# An antibody against a helix phenylalanine on a stress response protein

The most distinctive residue of this site is a phenylalanine on a helix, with an aspartate just before it and lysines close by. It belongs to the target, a stress response protein from Enterobacteriaceae; the sequence used may be one domain of it. The binder is an antibody Fv, a heavy and a light variable domain. Structures and outcomes alike are computed, not measured: every effect reported here rests on an interface score from a structure prediction model.

Target sequence: MQKKMTVDFANTMHDGASVSLRGNLISHKGEDRYVFRDKSGEINVVIPAAVFDGREVQPDQMINISGSLDKKSAPAVVRVTHLQK

Starting design, heavy then light: VH: DVQLQESGPSLVKPSQTLSLTCSVTGDVDEDEVWSWIRKFPGNRLEYMGYVESDGDANYNPSLKSRISITRDTSKNQYYLDLNSVTTEDTATYYCANFSAQYWGQGTLVTVSA VL: DIVLTQSPATLSVTPGNSVSLSCRASQSISDMLHWYQQKSHESPRLLIKYANKLQSGIPSRFSGSGSGTDFTLSINSVETEDFGMYFCQQRYNIPLTFGGGTKLEIK

Co-folded model of the target and the binder:
């Protein structure tokens, strides 16, 4: 069971850290890149098509995502491996 | 809409433990992380540490084993204990949420014989 | 620990003029820098997140820029209510260190 955290908190973790977030996909930046928002802020996420698994996600739908933080380049991104509506 | 209020003694003697409470009211995110920050005379700010929703805490290495930050989930209260204080611990102590959008009003704690 | 150096320590300005405050980090912190204002006898007030994200309720005369190690807070047409202390804070790694502050005062 992964510990749920805020976007702002996730941004302060080290590269490669496991993160678990709850919020909304508020923007599609092209390809598999999105902006994810919760009450604390926004973070860039990479969600491969396979992780969506044919599901559609609307901006007003709260979702849970988990994955790993990649801080190797700016800005940091969460590489999502699991998505639950 | 969230409000924070620090409470505790304003005067503590050297070698004693400084204990403060942060009481939080309003629309509180259950996953929120809560922080303690202090401001020394001369306007220097120091991030002291935080406690997560599950009670895990992380502390500034400068405070090492002297600091404990804990929570009571049923009361929306967050606690700071700072052991073995010296006059150099005289400061205004603030609680805040992790993102620093909400701050308490601050409480001045003087460490004096 | 990541050290933030703010300059100048004191900045005197006549209301109506514009100013820029500097914050330099001892290592790259990407865009992970916040700016705060603190007036006498008040708690800090978050102005800007992540170098340039102006927070709700903060006047548009405030803006931030920079990335890596060099960051700037700009205030266009300073108003009398803007006088006070300004702090930067890095949010890249724990502990979330602050700069030493810049005092903005009336000339």
């Amino acid at each position: 069971m992964q510990k749920k955290m805020t976007v702002d908190f996730a941004n302060t973790m080290h590269d490669g850290a496991s993160v678990s977030l709850r919020g909304n996909l508020i923007s599609h930046k092209g390809e598999d890149r999105y902006v994810f928002r919760d009450k604390s802020g926004e973070i860039n996420v990479v969600i491969p098509a396979a992780v969506f698994d044919g599901r559609e996600v609307q901006p007003d739908q709260m979702i849970n995502i988990s994955g790993s933080l990649d801080k190797k380049s700016a800005p940091a991104v969460v590489r999502v491996t699991h998505l639950q509506k | 809409d969230v409000q924070l209020q620090e409470s505790g003694p304003s005067l503590v003697k050297p070698s004693q433990t400084l204990s403060l409470t942060c009481s939080v009211t309003g629309d509180v995110d259950e996953d929120e992380v809560w922080s303690w920050i202090r401001k020394f005379p001369g306007n220097r700010l120091e991030y002291m540490g935080y406690v997560e929703s599950d009670g895990d805490a992380n502390y500034n290495p400068s405070l090492k084993s002297r600091i404990s930050i804990t929570r009571d989930t049923s009361k929306n209260q967050y606690y700071l204990d700072l052991n073995s204080v010296t006059t150099e611990d005289t400061a205004t102590y603030y609680c805040a949420n992790f993102s620093a959008q909400y701050w308490g009003q601050g409480t001045l704690v003087t460490v004096s014989a | 620990d990541i050290v933030l150096t703010q300059s100048p320590a004191t900045l005197s300005v006549t209301p109506g003029n514009s100013v820029s405050l500097s914050c330099r980090a001892s290592q790259s912190i990407s865009d992970m820098l916040h700016w705060y204002q603190q007036k006498s006898h008040e708690s800090p007030r978050l102005l800007i997140k992540y170098a340039n994200k102006l927070q709700s309720g903060i006047p548009s005369r405030f803006s931030g820029s920079g990335s890596g190690t060099d960051f700037t807070l700009s205030i266009n047409s300073v108003e009398t209510e803007d006088f006070g202390m300004y702090f930067c804070q890095q949010r890249y790694n724990i502990p979330l260190t602050f700069g030493g502050g810049t005092k903005l005062e009336i000339k």

Residues are numbered sequentially along each chain. In the starting design, heavy Val33, Tyr50, Glu52 and Phe98 surround the target's Phe9, while heavy Glu52, Asp54 and Asp56 form salt bridges with its Lys3. Light Arg91 pairs with Asp8, light Met32 rests against Asn11, and light Leu96 lies on Thr12. Each mutant carries its edits on the incumbent, the best design so far.

## The target helix: Phe9, Asp8 and Asn11

The first edit is heavy p.Tyr50Thr, in CDR-H2. The mutant scores level with the incumbent, which stays. Tyr50 lies against the target's Phe9, and Thr50 only grazes it. Heavy Ser53 gains a hydrogen bond to the backbone of Lys4 and heavy Ser99 one to Asp8, while light Tyr50 loses its bond to Asn11. These gains may offset the lost aromatic contact.

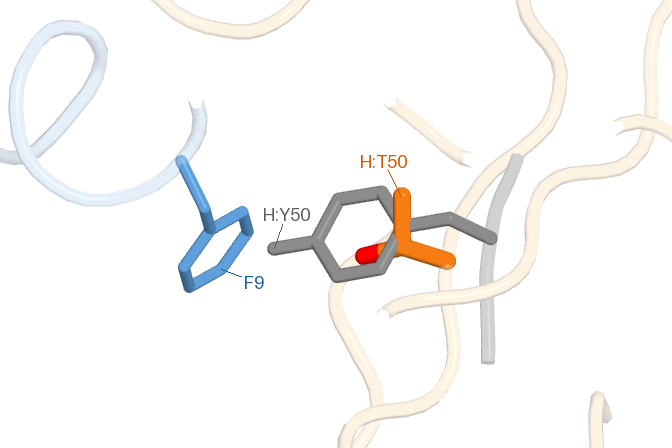
Close-up of heavy p.Tyr50Thr beside the target's Phe9, with the old side chain in gray, the new one in orange and the target residue in blue. The close-ups each come from a single predicted structure, whose polar contacts are dashed; a bond that most other predictions lack is treated as absent in the text.

Next is heavy p.Ser99His, in CDR-H3. The mutant scores far below the incumbent and is dropped. Ser99 makes only light contact with the target's Asp8, and the model cannot settle where His99 sits. Histidine is much bulkier than serine, so crowding is a likely cause.

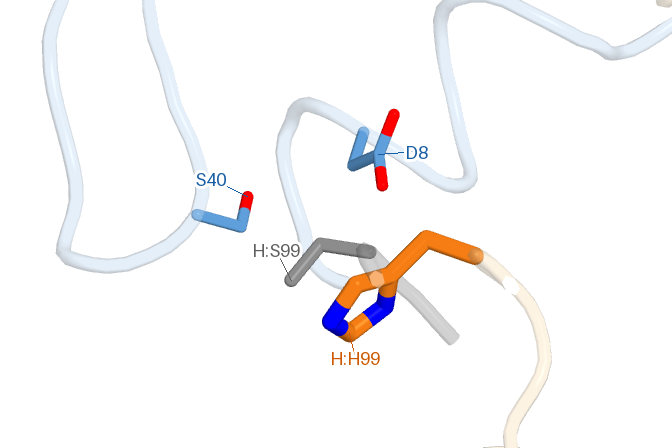
Close-up of heavy p.Ser99His with the target's Asp8 and Ser40.

Light p.Met32Lys, in CDR-L1, leaves the predicted affinity unchanged, and the incumbent stands. Both side chains rest against the target's Asn11. Lysine's long hydrocarbon stretch probably stands in for methionine here.

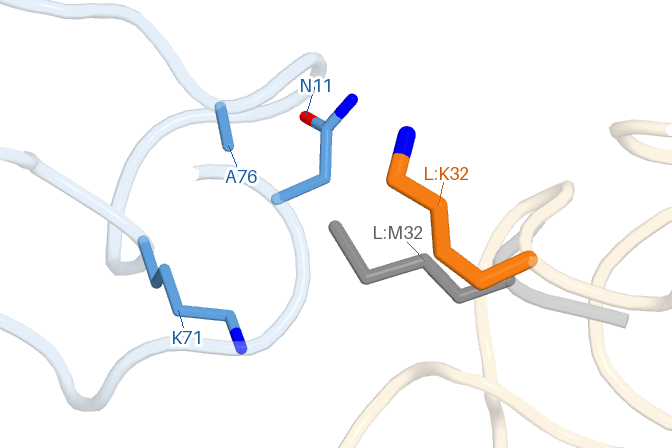
Close-up of light p.Met32Lys with the target's Asn11, Lys71 and Ala76.

Light p.Arg91Lys, in CDR-L3, is neither favored nor disfavored by the calculation; the incumbent remains. Lys91 keeps the salt bridge to the target's Asp8, as expected when one positive charge replaces another. Heavy Ser99 also gains a hydrogen bond to Asp8, and heavy Gln101 one to the backbone of Lys39.

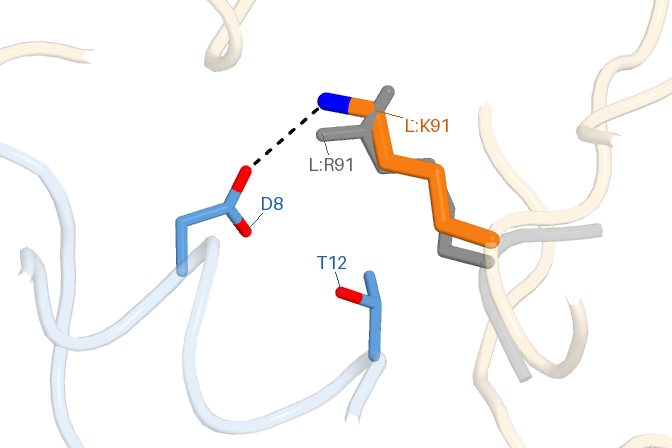
Close-up of light p.Arg91Lys with the target's Asp8 and Thr12.

Four edits come together in the next mutant: heavy p.Tyr50Ile with light p.Arg91Phe, p.Tyr92Phe and p.Leu96Ile. It scores below the incumbent and is rejected. Heavy Ile50 still covers the target's Phe9. Light Phe91 trades the salt bridge with Asp8 for contact with Thr12, Phe92 loses the backbone hydrogen bond to Lys71, and Ile96 no longer holds Thr12. Light Tyr50 also drops its bond to Asp8. New hydrogen bonds from heavy Ser53 to the Lys4 backbone, and from the backbone of heavy Ser99 to Asp8, do not make up the difference. Losing a positive charge opposite Asp8 may contribute, but the edits cannot be separated.

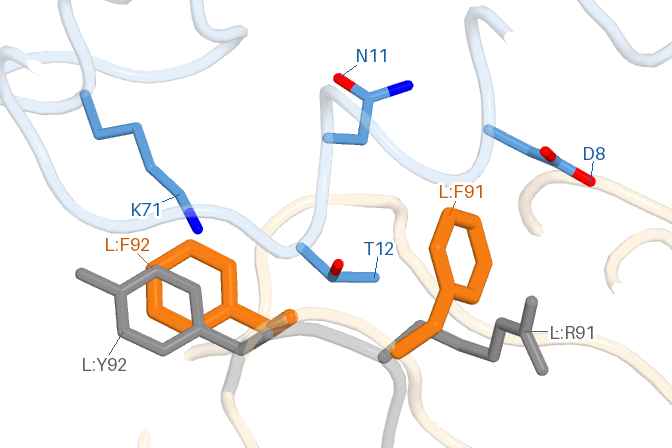
Close-up of light p.Arg91Phe and p.Tyr92Phe with the target's Asp8, Asn11, Thr12 and Lys71.

## Light-chain loops along Lys71 to Ala76

Light p.Asn93Gly, in CDR-L3, is predicted to leave binding as it was, so the incumbent is kept. Asn93 brushes the target's Thr12 and Lys71; Gly93 brushes Thr12 alone. There is little contact here to lose.

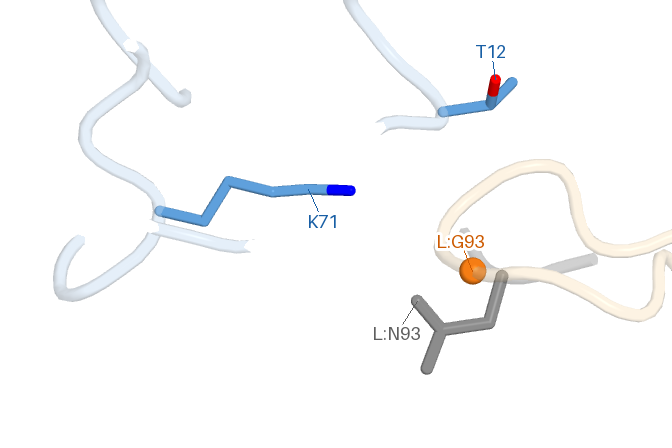
Close-up of light p.Asn93Gly with the target's Thr12 and Lys71.

Light p.Met32Ile returns to CDR-L1. This mutant scores above the incumbent and replaces it, so Ile32 is carried forward. Ile32 rests against the target's Asn11 just as Met32 does, while heavy Val33 loses Phe9 and light Arg91 loses its salt bridge with Asp8. The contacts do not explain the gain; isoleucine's stiffer side chain is one possible reason.

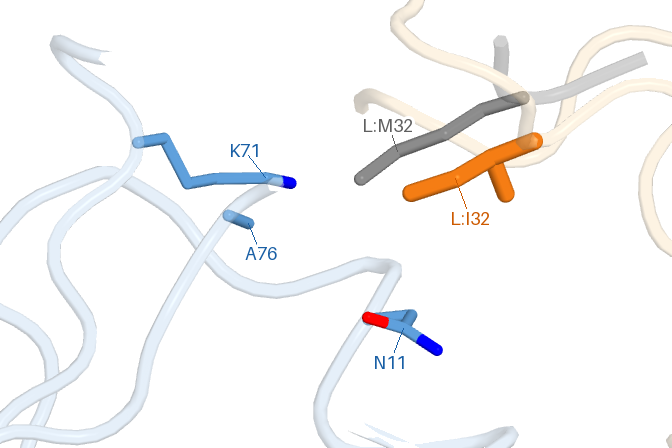
Close-up of light p.Met32Ile with the target's Asn11, Lys71 and Ala76.

Light p.Ser30Asp, also in CDR-L1, is predicted to improve binding. The mutant becomes the incumbent, now with Asp30 and Ile32. Ser30 only skims the target's Ala74, Pro75 and Ala76, whereas Asp30 sits firmly on Pro75 and its side chain hydrogen-bonds to the backbone of Ala76. Light Tyr50 gives up its packing on Asp8. The longer, more polar side chain probably reaches a partner that serine misses.

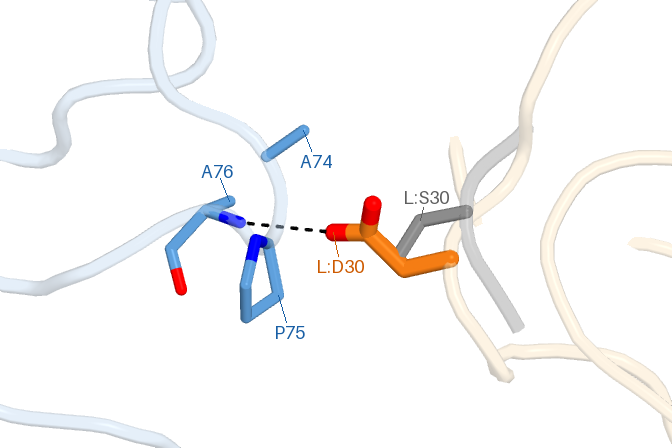
Close-up of light p.Ser30Asp with the target's Ala74, Pro75 and Ala76.

## Thr12 and Glu42

Light p.Ile94Leu, in CDR-L3, brings no real change in score, and the incumbent holds. Both side chains touch the target's Thr12 only lightly. They are equal in size and equally greasy, which fits the tie.

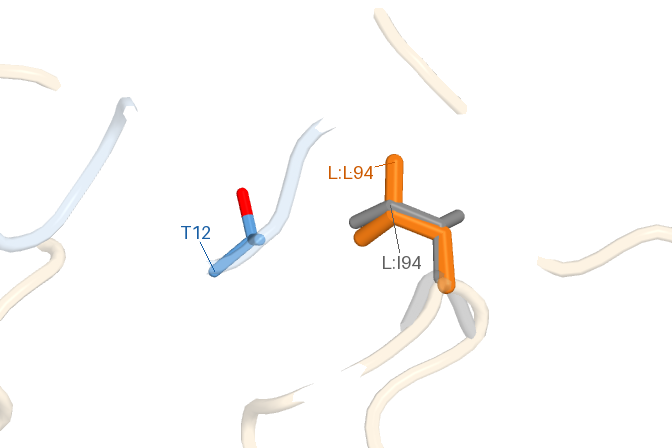
Close-up of light p.Ile94Leu with the target's Thr12.

Light p.Lys53Tyr, in CDR-L2, is disfavored by the calculation, and the incumbent stays. Lys53 forms a salt bridge with the target's Glu42; Tyr53 offers a hydrogen bond instead. Heavy Val33 regains Phe9, yet the score still drops. The lost positive charge opposite an acidic residue is the likeliest reason.

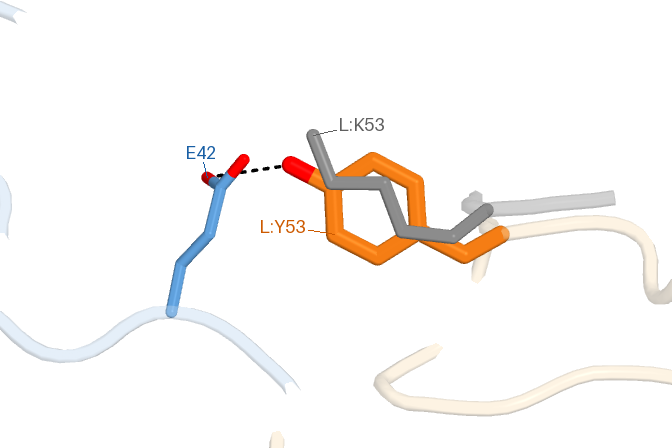
Close-up of light p.Lys53Tyr with the target's Glu42.

The next mutant combines heavy p.Ala57Thr, p.Ala100Leu and p.Gln101Glu with light p.Ile94Leu. Its predicted affinity rises, and all four edits join the incumbent. The three heavy-chain positions have no lasting contact with the target before or after. Light Leu94 now settles on Thr12, light Tyr50 moves from Asp8 to Gly41 and the backbone of Ser40, and light Arg91 recovers its salt bridge with Asp8. Light Lys49 gives up Asp8 and the Ser40 backbone. Light p.Ile94Leu alone made no difference on the previous incumbent, so the gain may need the heavy-chain edits, but no mutant shows which.

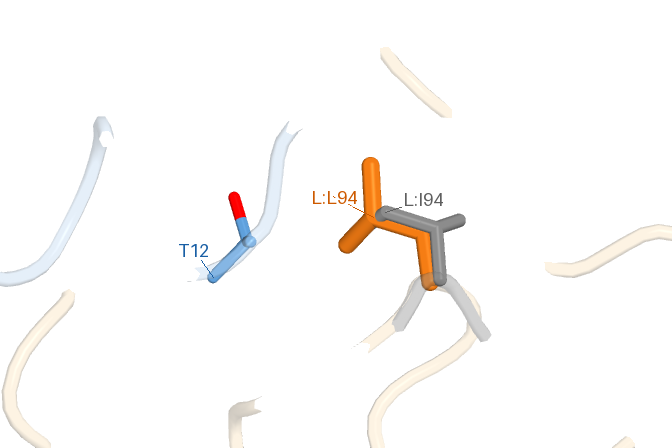
Close-up of light p.Ile94Leu, one of the four edits, with the target's Thr12.

## Lys3 and the acidic heavy-chain loops

Heavy p.Glu52Leu, in CDR-H2, ties with the incumbent, which is retained. Glu52 touches the target's Phe9 and forms a salt bridge with Lys3; Leu52 keeps only Phe9. Heavy Asp54 and Asp56 remain to answer the lysine's charge, which may be why the loss costs nothing.

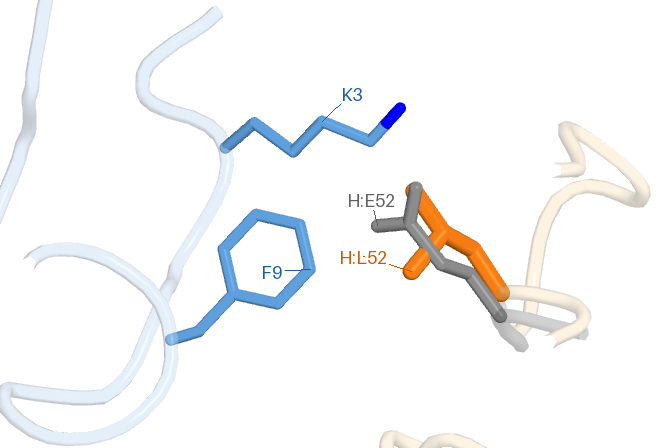
Close-up of heavy p.Glu52Leu with the target's Lys3 and Phe9.

Heavy p.Asp29Gln, in CDR-H1, leaves the score flat, so nothing is carried forward. Neither side chain keeps a lasting contact with the target, which agrees with the result.

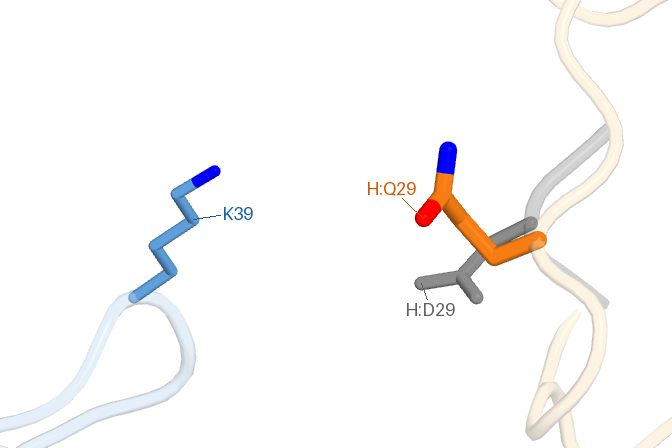
Close-up of heavy p.Asp29Gln with the target's Lys39.

## Both chains across the site

Four light-chain edits arrive together: p.Asp30Phe, p.Tyr50Ile, p.Arg91Leu and p.Tyr92His. The combination is predicted to impair binding severely, and the incumbent stays. Phe30 swaps Pro75 and the Ala76 backbone for Ser73 and Ala74. Ile50 loses the target altogether, and Leu91 gives up the salt bridge with Asp8 for faint contact with Asn11 and Thr12. His92 keeps the backbone hydrogen bond to Lys71 but not the packing. Light Ile32 also leaves Asn11, while light Lys49 gains the Ser40 backbone. Replacing polar and charged groups with greasy ones probably hurts, though no single edit can be blamed.

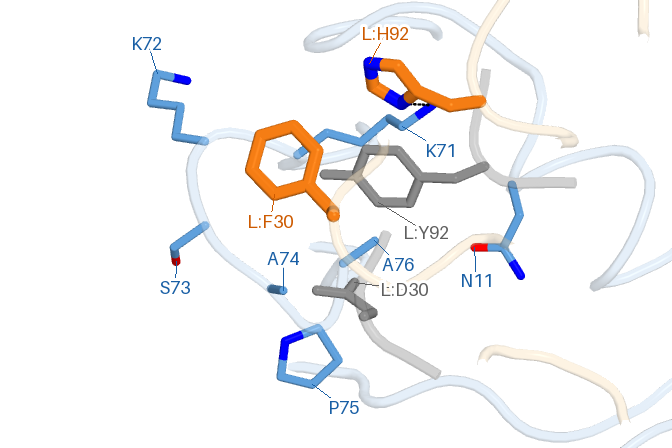
Close-up of light p.Tyr92His and p.Asp30Phe with the target's Asn11 and Lys71 to Ala76.

Another four-edit mutant pairs heavy p.Tyr50Phe and p.Asp54Asn with light p.Tyr50His and p.Leu94Ile. It scores below the incumbent and is set aside. Heavy Phe50 still covers the target's Phe9, and light Ile94 still rests on Thr12. Heavy Asn54, now neutral, loses the salt bridge with Lys3. Light His50 trades Gly41 and the Ser40 backbone for slight contact with Asn11 and Glu42, as light Lys49 picks up that backbone. The two weakened positions are the natural suspects, but they are not tested apart.

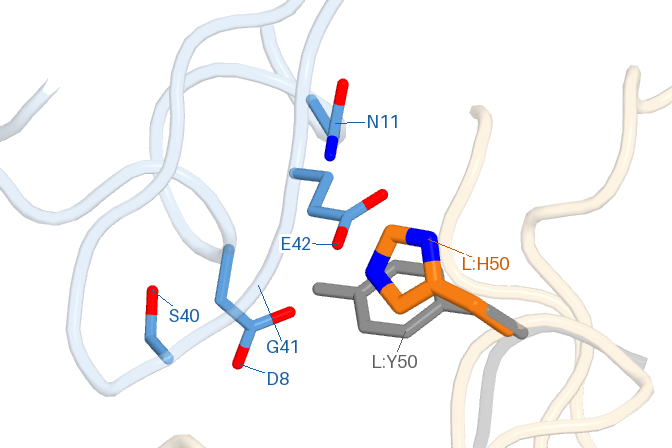
Close-up of light p.Tyr50His with the target's Asp8, Asn11, Ser40, Gly41 and Glu42.

Heavy p.Phe98Val, in CDR-H3, sends the predicted affinity down sharply, and the incumbent remains. Phe98 lies across the target's Asp8, Phe9 and Thr12; Val98 loses all three and merely grazes Thr6. Light Tyr50 shifts from the Ser40 backbone to Asp8 and Asn11, with light Lys49 taking its place, but this does not compensate. Valine is probably too small to fill the space of an aromatic ring.

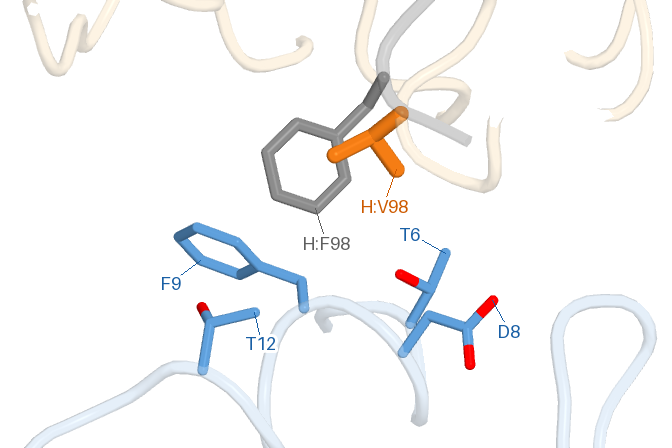
Close-up of heavy p.Phe98Val with the target's Thr6, Asp8, Phe9 and Thr12.

Heavy p.Asp54Glu, in CDR-H2, is scored as equivalent to the incumbent, which is kept. The charge is unchanged, yet Glu54 loses its hold on the target's Lys3. Heavy Glu52 and Asp56 may cover for it.

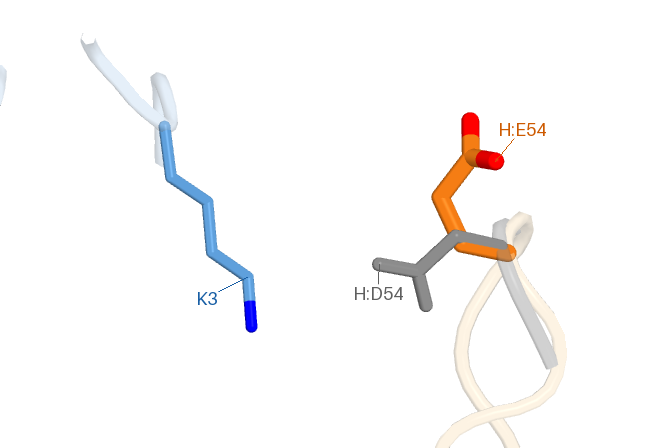
Close-up of heavy p.Asp54Glu with the target's Lys3.

Light p.Leu96Ile, in CDR-L3, is strongly disfavored by the calculation, and the incumbent stands. Leu96 rests on the target's Thr12, which Ile96 hardly meets. Light Arg91 loses its salt bridge with Asp8 and light Asn93 its hydrogen bond to Lys71. Light Lys49 and Tyr50 turn to Asp8 instead, without rescuing the score. Leucine and isoleucine match in size and polarity, so side-chain shape probably matters here.

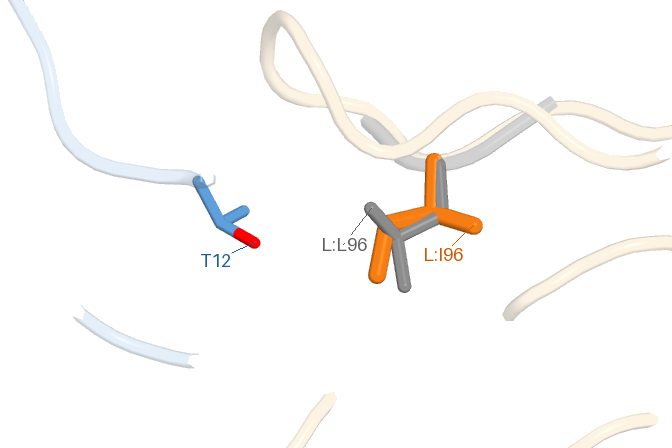
Close-up of light p.Leu96Ile with the target's Thr12.

The best design overall is therefore the one carrying heavy p.Ala57Thr, p.Ala100Leu and p.Gln101Glu with light p.Ser30Asp, p.Met32Ile and p.Ile94Leu. It scores far above the starting design.

Final design, heavy then light: VH: DVQLQESGPSLVKPSQTLSLTCSVTGDVDEDEVWSWIRKFPGNRLEYMGYVESDGDTNYNPSLKSRISITRDTSKNQYYLDLNSVTTEDTATYYCANFSLEYWGQGTLVTVSA VL: DIVLTQSPATLSVTPGNSVSLSCRASQSIDDILHWYQQKSHESPRLLIKYANKLQSGIPSRFSGSGSGTDFTLSINSVETEDFGMYFCQQRYNLPLTFGGGTKLEIK

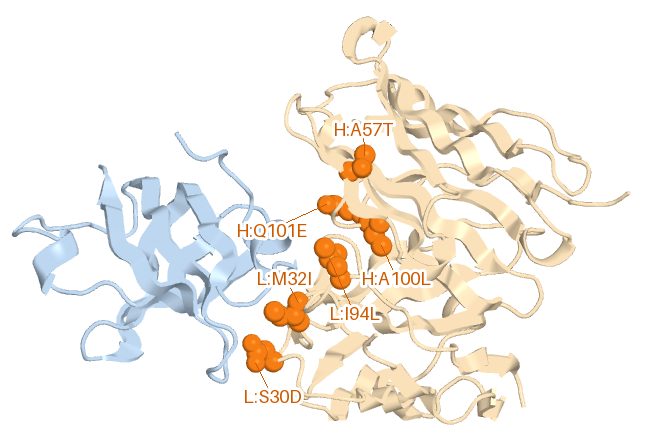
The whole final complex, target in pale blue and binder in pale orange, with the side chains that differ from the start as orange spheres.

## What this target wants from a binder

The predictions favor a large aromatic at heavy 98, over the target's Asp8, Phe9 and Thr12, and a small residue beside it at heavy 99. They also favor leucine at light 96, against Thr12; isoleucine is a poor substitute despite its similarity.

Around the helix, light 32 does best with isoleucine, while methionine and lysine score alike. Light 30 suits aspartate, which reaches Pro75 and the Ala76 backbone. Light 53 should stay lysine, facing Glu42. Light 91 accepts either arginine or lysine opposite Asp8; uncharged replacements appear only in losing combinations, so their own cost is unknown. The same doubt covers changes to light Tyr50 and Tyr92.

Some positions are forgiving. Heavy 50 tolerates threonine, and its other replacements fail only in company. Acidic residues at heavy 52, 54 and 56 suit Lys3, but Glu52 can become leucine and Asp54 glutamate without predicted loss. Leucine at light 94 helps only alongside the heavy-chain edits, if it helps at all.

What to avoid, on these predictions, is bulk at heavy 99, a shrunken side chain at heavy 98, and the loss of positive charge opposite Glu42. Whether any of these designs binds in reality remains unknown.